# Antibody variants against a YbgC/YbaW family thioester hydrolase

The target is a YbgC/YbaW family acyl-CoA thioester hydrolase from Pseudomonadota: MARKFRTSLDIRWGDLDAFNHVSNVAYLRYIEECRAQWMDSVPSHWQGPETGPVVANININYRQAIVWPARIEVSLKPLSPGRSSIKLEHEIRALDAEGRVGELYADATSTLVWIDKKSGESVPLPVSIRELAAAED

The starting antibody Fv, numbered sequentially along its heavy (H:) and light (L:) chains, is: VH: QVQLVQSGAEVKKPGASVKVSCKASGYTFTSYFMHWVRQAPGQGLEWMGYIFLVINATKYNEKFKGKATMTSDTSASTAYMELSSLRSDDTAVYYCARQDPDDETMDYWGQGTTVTVSS VL: DIVMTQSPSTLSASVGDRVTITCKASQSIYNYLAWYQQKPGKAPKLLISDAKTLQSGVPSRFSGSGSGTEFTLTISSLQPDDFATYFCQQREKYPFTFGQGTKLEIK

Structure prediction before any mutation:
Amino acid sequence: MARKFRTSLDIRWGDLDAFNHVSNVAYLRYIEECRAQWMDSVPSHWQGPETGPVVANININYRQAIVWPARIEVSLKPLSPGRSSIKLEHEIRALDAEGRVGELYADATSTLVWIDKKSGESVPLPVSIRELAAAED
Amino acid sequence: QVQLVQSGAEVKKPGASVKVSCKASGYTFTSYFMHWVRQAPGQGLEWMGYIFLVINATKYNEKFKGKATMTSDTSASTAYMELSSLRSDDTAVYYCARQDPDDETMDYWGQGTTVTVSS
Amino acid sequence: DIVMTQSPSTLSASVGDRVTITCKASQSIYNYLAWYQQKPGKAPKLLISDAKTLQSGVPSRFSGSGSGTEFTLTISSLQPDDFATYFCQQREKYPFTFGQGTKLEIK
């Protein structure tokens, strides 16, 4: 079973839309932050000057609005990697003052493809990313 | 439902060019790879290359560089392959095939476009 | 280029038989191999990805095995609908090459 990566963050006032709810775009930024931290949790060569990931797609379901102030947990679970691609499952949940995880705000999937930065051709996943995706509890 | 519908059969003379179209429906066109594969009469399959529509990048089999040009029109969800300077040995069925970035194989194929090059 | 060699080139079998088609790569392709079925006049159809992963909607009588340089496609109980030509394809290294094909004839 693949290891679930978690991070927590506070909602910023600037994340709100005109209806005092976290904007739909901000959810994607939270997911991006969690993904960056996940990739950075191994030796720093998950991308280099010649190769790096692109996001091929994101599918997100907005389950509940988030209002300020709030603390959230953003989680990521890697699924079976391919040669050049990896699919990730994401959740955004409420986090209370005691650190307990609560209601689901959003769930999502995303797909990354590693490319050669010069040509744009797909390339194999870095060994470090493949190892990170294979990590188990 | 995922569907790839290709343009109709073409008969061309040597030296001409042809542009084959592949219209996609039932999925988000710009999130996938589109491959082109040829099959000469009575022969096996030969990978020609792809266009990665997320970043509009192409990869050609070196054998077809200068022969094939792969492009797209994202507003029409259509991929194109143009063959130039046609010769009789370019006679083949040309397939488009989608690759899901999650699965690095070609999961849906067009019906094929027969290109015949004869004098 | 990685050469993919299939054997046999032609296979004759009866309905109900267990058949095996092999595919050999000229160098290691790990598990980055797909199997396709093609009927006359039709586009290829993906059967198996990553050497052994059965595609959705493909009958369970189809299975794949192998890694590295040798791979097999097995049909456990041949049906009339299985009359076709089968291709393997490697996707480890550009260009993504196909095997020459195995024509399965039902007697």

Every structure and outcome here reflects a computed view of the interface, not a laboratory measurement.

## L:Y32F

The L:Y32F mutant's predicted affinity for the target increases. In CDR-L1, L:Tyr32 rests against target Arg83. Phenylalanine keeps that contact and adds target Gly82, while L:Phe96 also settles against Arg83. The ring thus seems to be the useful part of the side chain, and the hydroxyl dispensable. This mutant becomes the reference, the design on which further edits are made and judged.

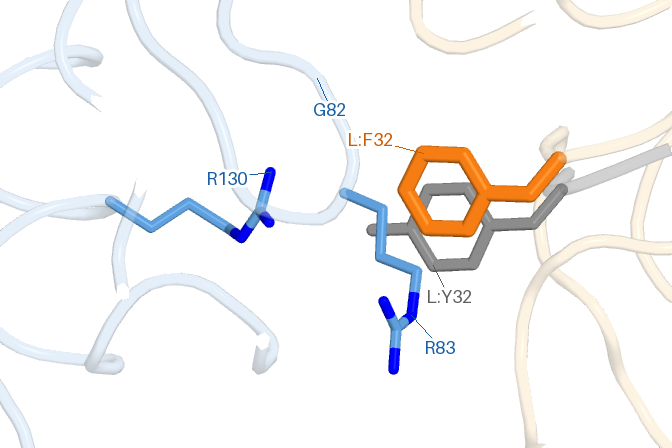
L:Y32F beside target Gly82, Arg83 and Arg130, with the old side chain gray, the new one orange and the target residues blue. Only one of the repeated predictions is pictured each time, with dashes for its possible hydrogen bonds; the discussion ignores those that don't recur across predictions.

## H:Y50N

As a variant of the reference, H:Y50N is predicted to be a far weaker binder. H:Tyr50, in CDR-H2, hydrogen-bonds to the backbone and side chain of target Ser122. Asparagine can form hydrogen bonds too, but is probably too short to span the same gap. The mutant cannot be placed reliably on the target, and the edit is dropped.

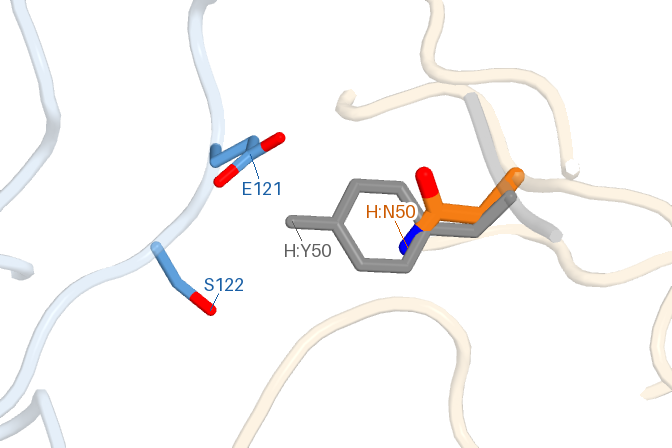
H:Y50N with target Glu121 and Ser122.

## L:F96M

For the L:F96M mutant, the computed strength of binding shrinks sharply. L:Phe96, in CDR-L3, lies against target Arg83, whereas methionine yields no dependable model of the complex. A flexible side chain may support the arginine less well than a rigid ring, although this one contact hardly explains so large a loss. The reference stands.

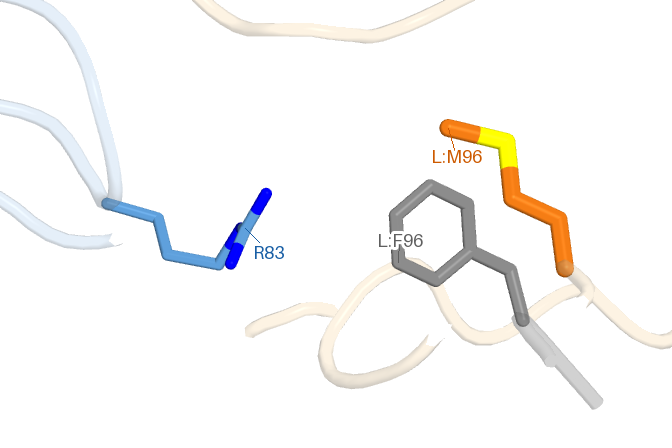
L:F96M with target Arg83.

## H:Y50W

The H:Y50W mutant's expected affinity decreases steeply. The edit removes the tyrosine that bonds to target Ser122, and no trustworthy binding arrangement emerges. Tryptophan is aromatic but bulkier, with its hydrogen-bond donor in a different place. Since smaller and larger replacements both fare badly, the site appears to need tyrosine's particular reach and shape. H:Tyr50 stays.

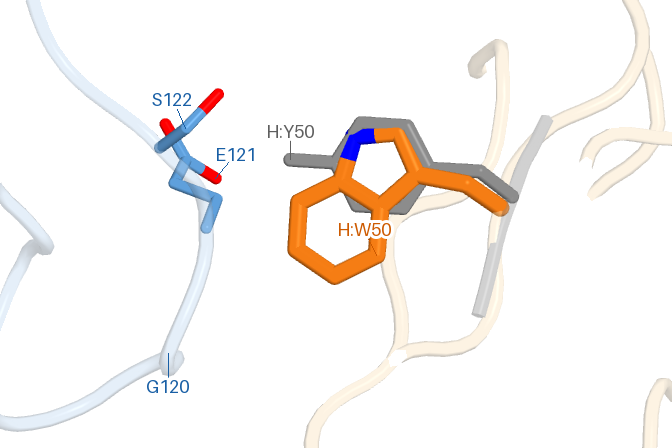
H:Y50W laid onto the reference pose, with target Gly120, Glu121 and Ser122.

## L:I29V, L:F32W and L:K93D

The mutant combining L:I29V, L:F32W and L:K93D is modelled as a stronger binder than the reference. L:Trp32 covers target Gly82 and Arg83, as phenylalanine does. Positions L:29 in CDR-L1 and L:93 in CDR-L3 make no lasting target contact before or after. Elsewhere, H:Asp102 gains packing against target Lys87, and L:Phe96 eases away from Arg83.

A broader ring may suit this loop, but the edits are not tested separately, so none can take the credit. All three enter the new reference.

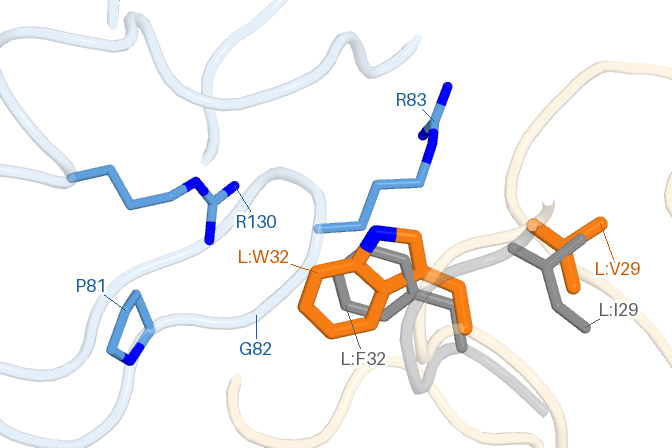
L:F32W and L:I29V with target Pro81, Gly82, Arg83 and Arg130.

## H:D102E, H:E104D and L:Y94I

With H:D102E, H:E104D and L:Y94I, predicted binding strength shrinks greatly. In the reference CDR-H3, H:Asp102 forms a salt bridge with target Lys87 and a hydrogen bond with Thr111. H:Glu104 bonds to the target backbone at Arg83, Ser84 and Ser85, and to both serine side chains. In CDR-L3, L:Tyr94 touches target Glu121 and bonds to Ser122.

The mutant's placement is uncertain. Both acidic edits preserve charge but alter reach, and isoleucine lacks tyrosine's ring and hydroxyl, so any of the three could be responsible. None is kept.

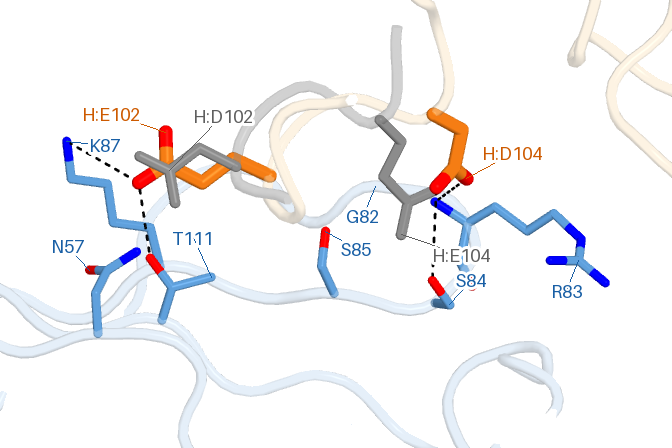
H:E104D and H:D102E with target Asn57, Gly82 to Ser85, Lys87 and Thr111.

## H:S31L, H:F52L and H:E104R

Computed affinity decreases dramatically for the mutant carrying H:S31L, H:F52L and H:E104R. In the reference, H:Ser31 in CDR-H1 bonds to the backbone of target Ala56, and H:Phe52 in CDR-H2 covers a hydrophobic patch of target Val54, Val113 and Ile115.

The edits remove a hydroxyl, reduce a hydrophobic side chain and reverse a charge beside target Arg83. Each is plausibly costly, but there is no reliable complex to inspect and their shares are unknown. The reference is unchanged.

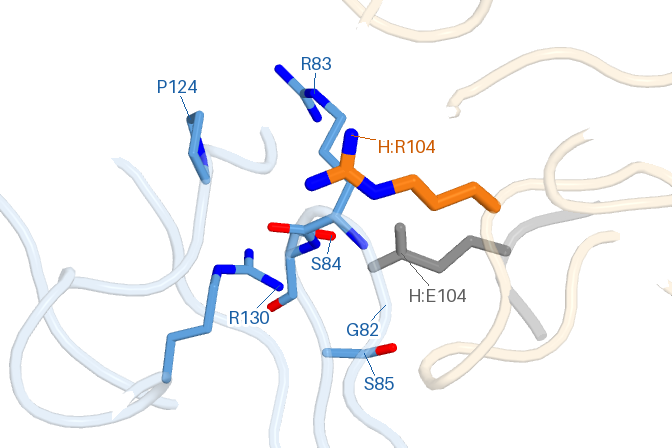
H:E104R laid onto the reference pose, with target Gly82 to Ser85, Pro124 and Arg130.

## H:E104H

On its own, H:E104H is expected to make a much weaker binder. H:Glu104 nestles against target Gly82 to Ser85, where its carboxylate can accept several hydrogen bonds at once. Histidine probably cannot reproduce that network, and the mutant finds no convincing position on the target. The losses in the mutants containing aspartate or arginine here also fit a need for both charge and length. Glutamate stays.

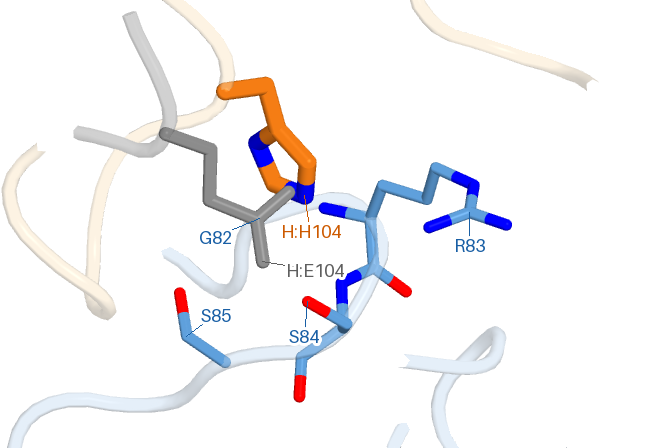
H:E104H laid onto the reference pose, with target Gly82 to Ser85.

## H:Y50F, H:V54N and L:Y94F

For the mutant with H:Y50F, H:V54N and L:Y94F, modelled binding strength falls a long way. In the reference, both tyrosines bond to target Ser122, and H:Val54 in CDR-H2 rests on target Ala56. The mutant sits differently: H:Phe50 meets target Glu131, L:Phe94 meets Arg130, Glu131 and Ala134, and H:Asn54 only grazes Ser41.

Losing both hydroxyls may release the Ser122 anchor, although a polar residue at H:54 could contribute too. These edits are discarded.

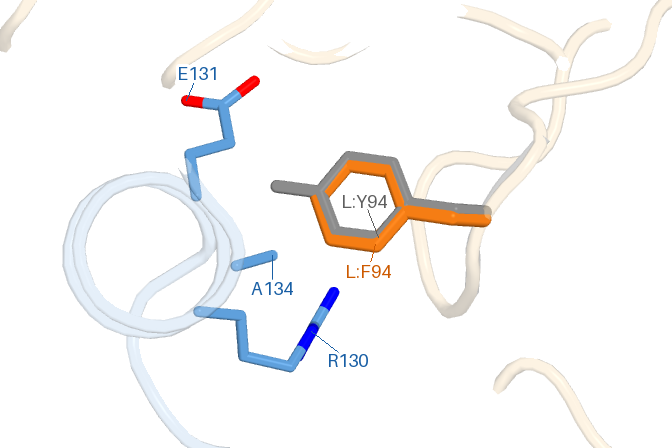
L:Y94F with target Arg130, Glu131 and Ala134, the reference binder laid onto the new pose.

## L:E92D

The L:E92D mutant's predicted affinity is roughly maintained. This CDR-L3 residue bonds to target Arg83 through its own backbone, and aspartate does the same. Side-chain length presumably matters little when the main chain makes the contact. With no clear gain, the reference keeps L:Glu92.

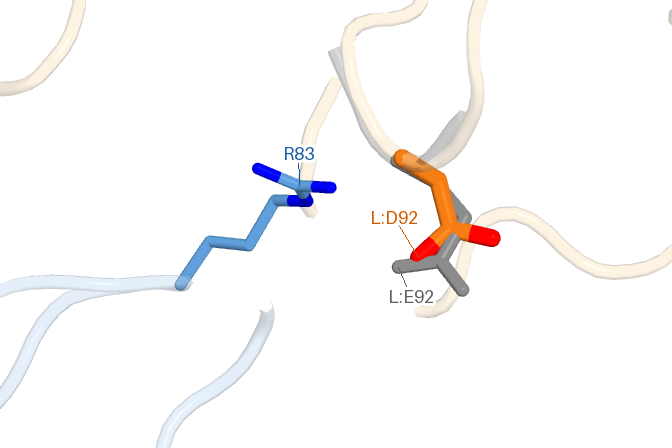
L:E92D with target Arg83.

## H:V54F

Relative to the reference, H:V54F is computed to be a weaker binder. H:Val54 sits against target Ala56, whereas phenylalanine meets target Val55 instead, and the bond from H:Ser31 to the Ala56 backbone disappears. The larger side chain seems to disturb the fit along this strand, so the edit is not retained.

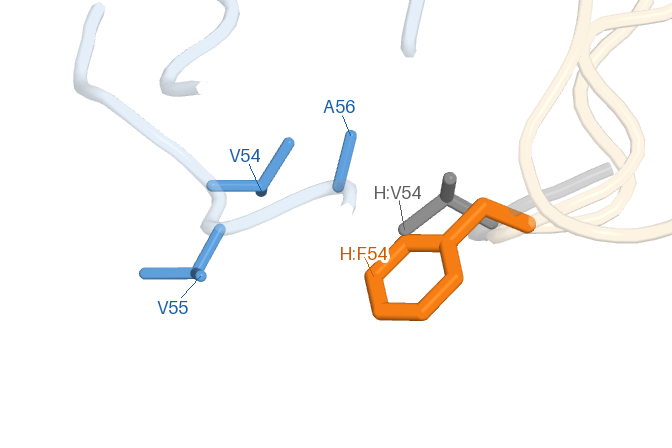
H:V54F with target Val54, Val55 and Ala56.

## H:V54F, L:R91Y and L:F96Y

When H:V54F comes with L:R91Y and L:F96Y, expected binding strength shrinks relative to the reference. H:Phe54 touches target Val55 and Ala56, but H:Ser31 again loses its bond. In CDR-L3, L:Tyr91 preserves the main-chain bond to target Arg83. That arginine gains hydrogen bonds with L:Tyr96 and L:Tyr94 and a salt bridge with H:Glu104.

H:Asp102 adds a main-chain bond to target Ser85, while CDR-H3 loses packing at Lys87 and Gly82. The added polar contacts may simply fail to offset the cost of H:V54F. The reference stands.

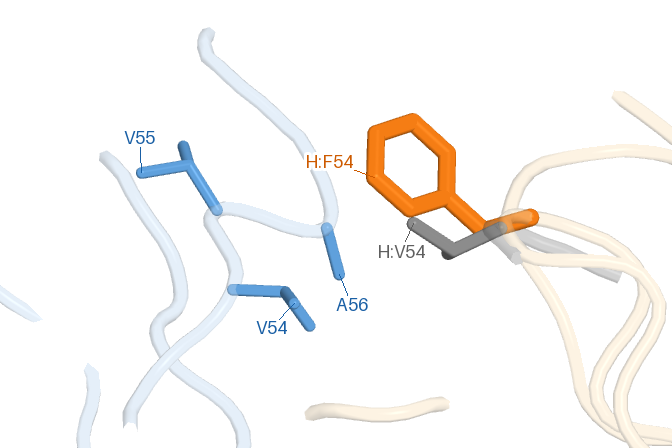
H:V54F in the combined mutant, with target Val54, Val55 and Ala56.

## H:D102L

The H:D102L mutant's modelled affinity stays about level. Leucine gives up aspartate's salt bridge to target Lys87 and hydrogen bond to Thr111. It lies across target Ser85, Ile86, Lys87 and Thr111, and bonds to Ser85 through its backbone. Meanwhile, H:Glu104 gains a salt bridge with target Arg83 but loses its Gly82 contact and its bonds to the Arg83 and Ser85 backbone. Gains and losses apparently balance, and the reference retains aspartate.

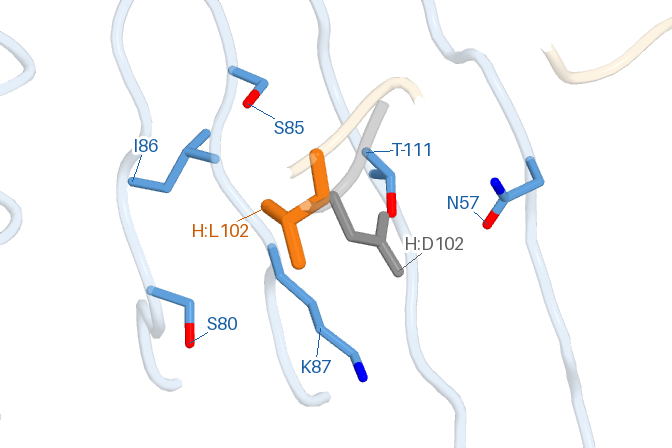
H:D102L with target Asn57, Ser80, Ser85 to Lys87 and Thr111.

## H:Q99F

As a variant of the reference, H:Q99F is predicted to be a stronger binder. Neither residue at this CDR-H3 position makes a persistent target contact. L:Phe96 returns to target Arg83, while H:Asp102 loses its Lys87 salt bridge and its packing against Lys87 and Thr111. These contacts do not explain the gain, though phenylalanine might help shape the binding loops from within. The mutant becomes the reference.

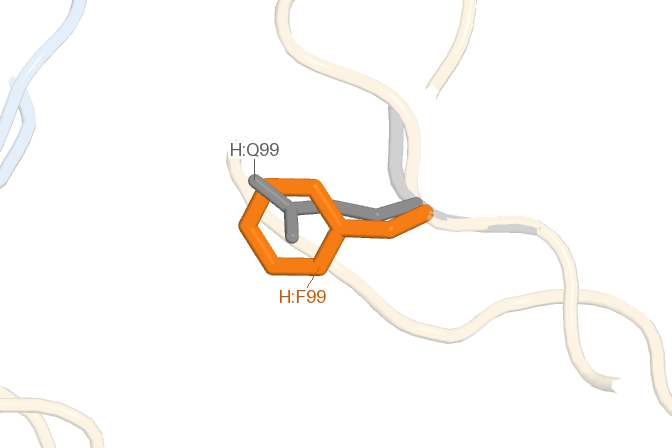
H:Q99F, with no target residue close enough to be drawn.

## The design with H:Q99F, L:I29V, L:Y32W and L:K93D

The best design overall carries these four edits and is predicted to bind far better than the start, with a confidently modelled interface: VH: QVQLVQSGAEVKKPGASVKVSCKASGYTFTSYFMHWVRQAPGQGLEWMGYIFLVINATKYNEKFKGKATMTSDTSASTAYMELSSLRSDDTAVYYCARFDPDDETMDYWGQGTTVTVSS VL: DIVMTQSPSTLSASVGDRVTITCKASQSVYNWLAWYQQKPGKAPKLLISDAKTLQSGVPSRFSGSGSGTEFTLTISSLQPDDFATYFCQQREDYPFTFGQGTKLEIK

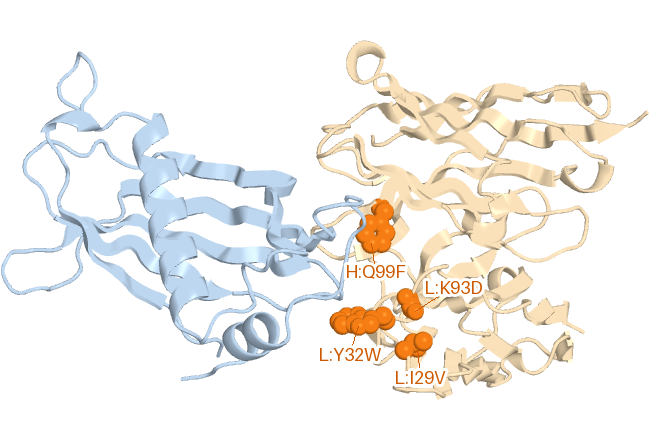
The whole final complex, with the target pale blue, the binder pale orange and the side chains that differ from the start as orange spheres.

## What this target wants from a binder

The predictions favor holding two target loops and the neighboring strands. At target Gly82 to Ser85, they favor glutamate at H:104 for hydrogen bonding, with tryptophan or phenylalanine at L:32 and phenylalanine at L:96 against Arg83. At target Ser122, they favor tyrosine at H:50 and probably at L:94, which is edited only in combinations. On the strands, they prefer compact valine to phenylalanine at H:54. The best design also keeps H:Ser31 bonded to the target backbone and H:Phe52 on the hydrophobic patch.

There is more latitude at L:92, which accepts a shorter acid, and at H:102, which accepts leucine. Phenylalanine is favored at H:99 despite making no steady contact. The predictions argue against replacing H:Glu104, resizing H:Tyr50, putting methionine at L:96 or adding bulk at H:54, and they suggest caution about removing the tyrosine hydroxyls that face target Ser122.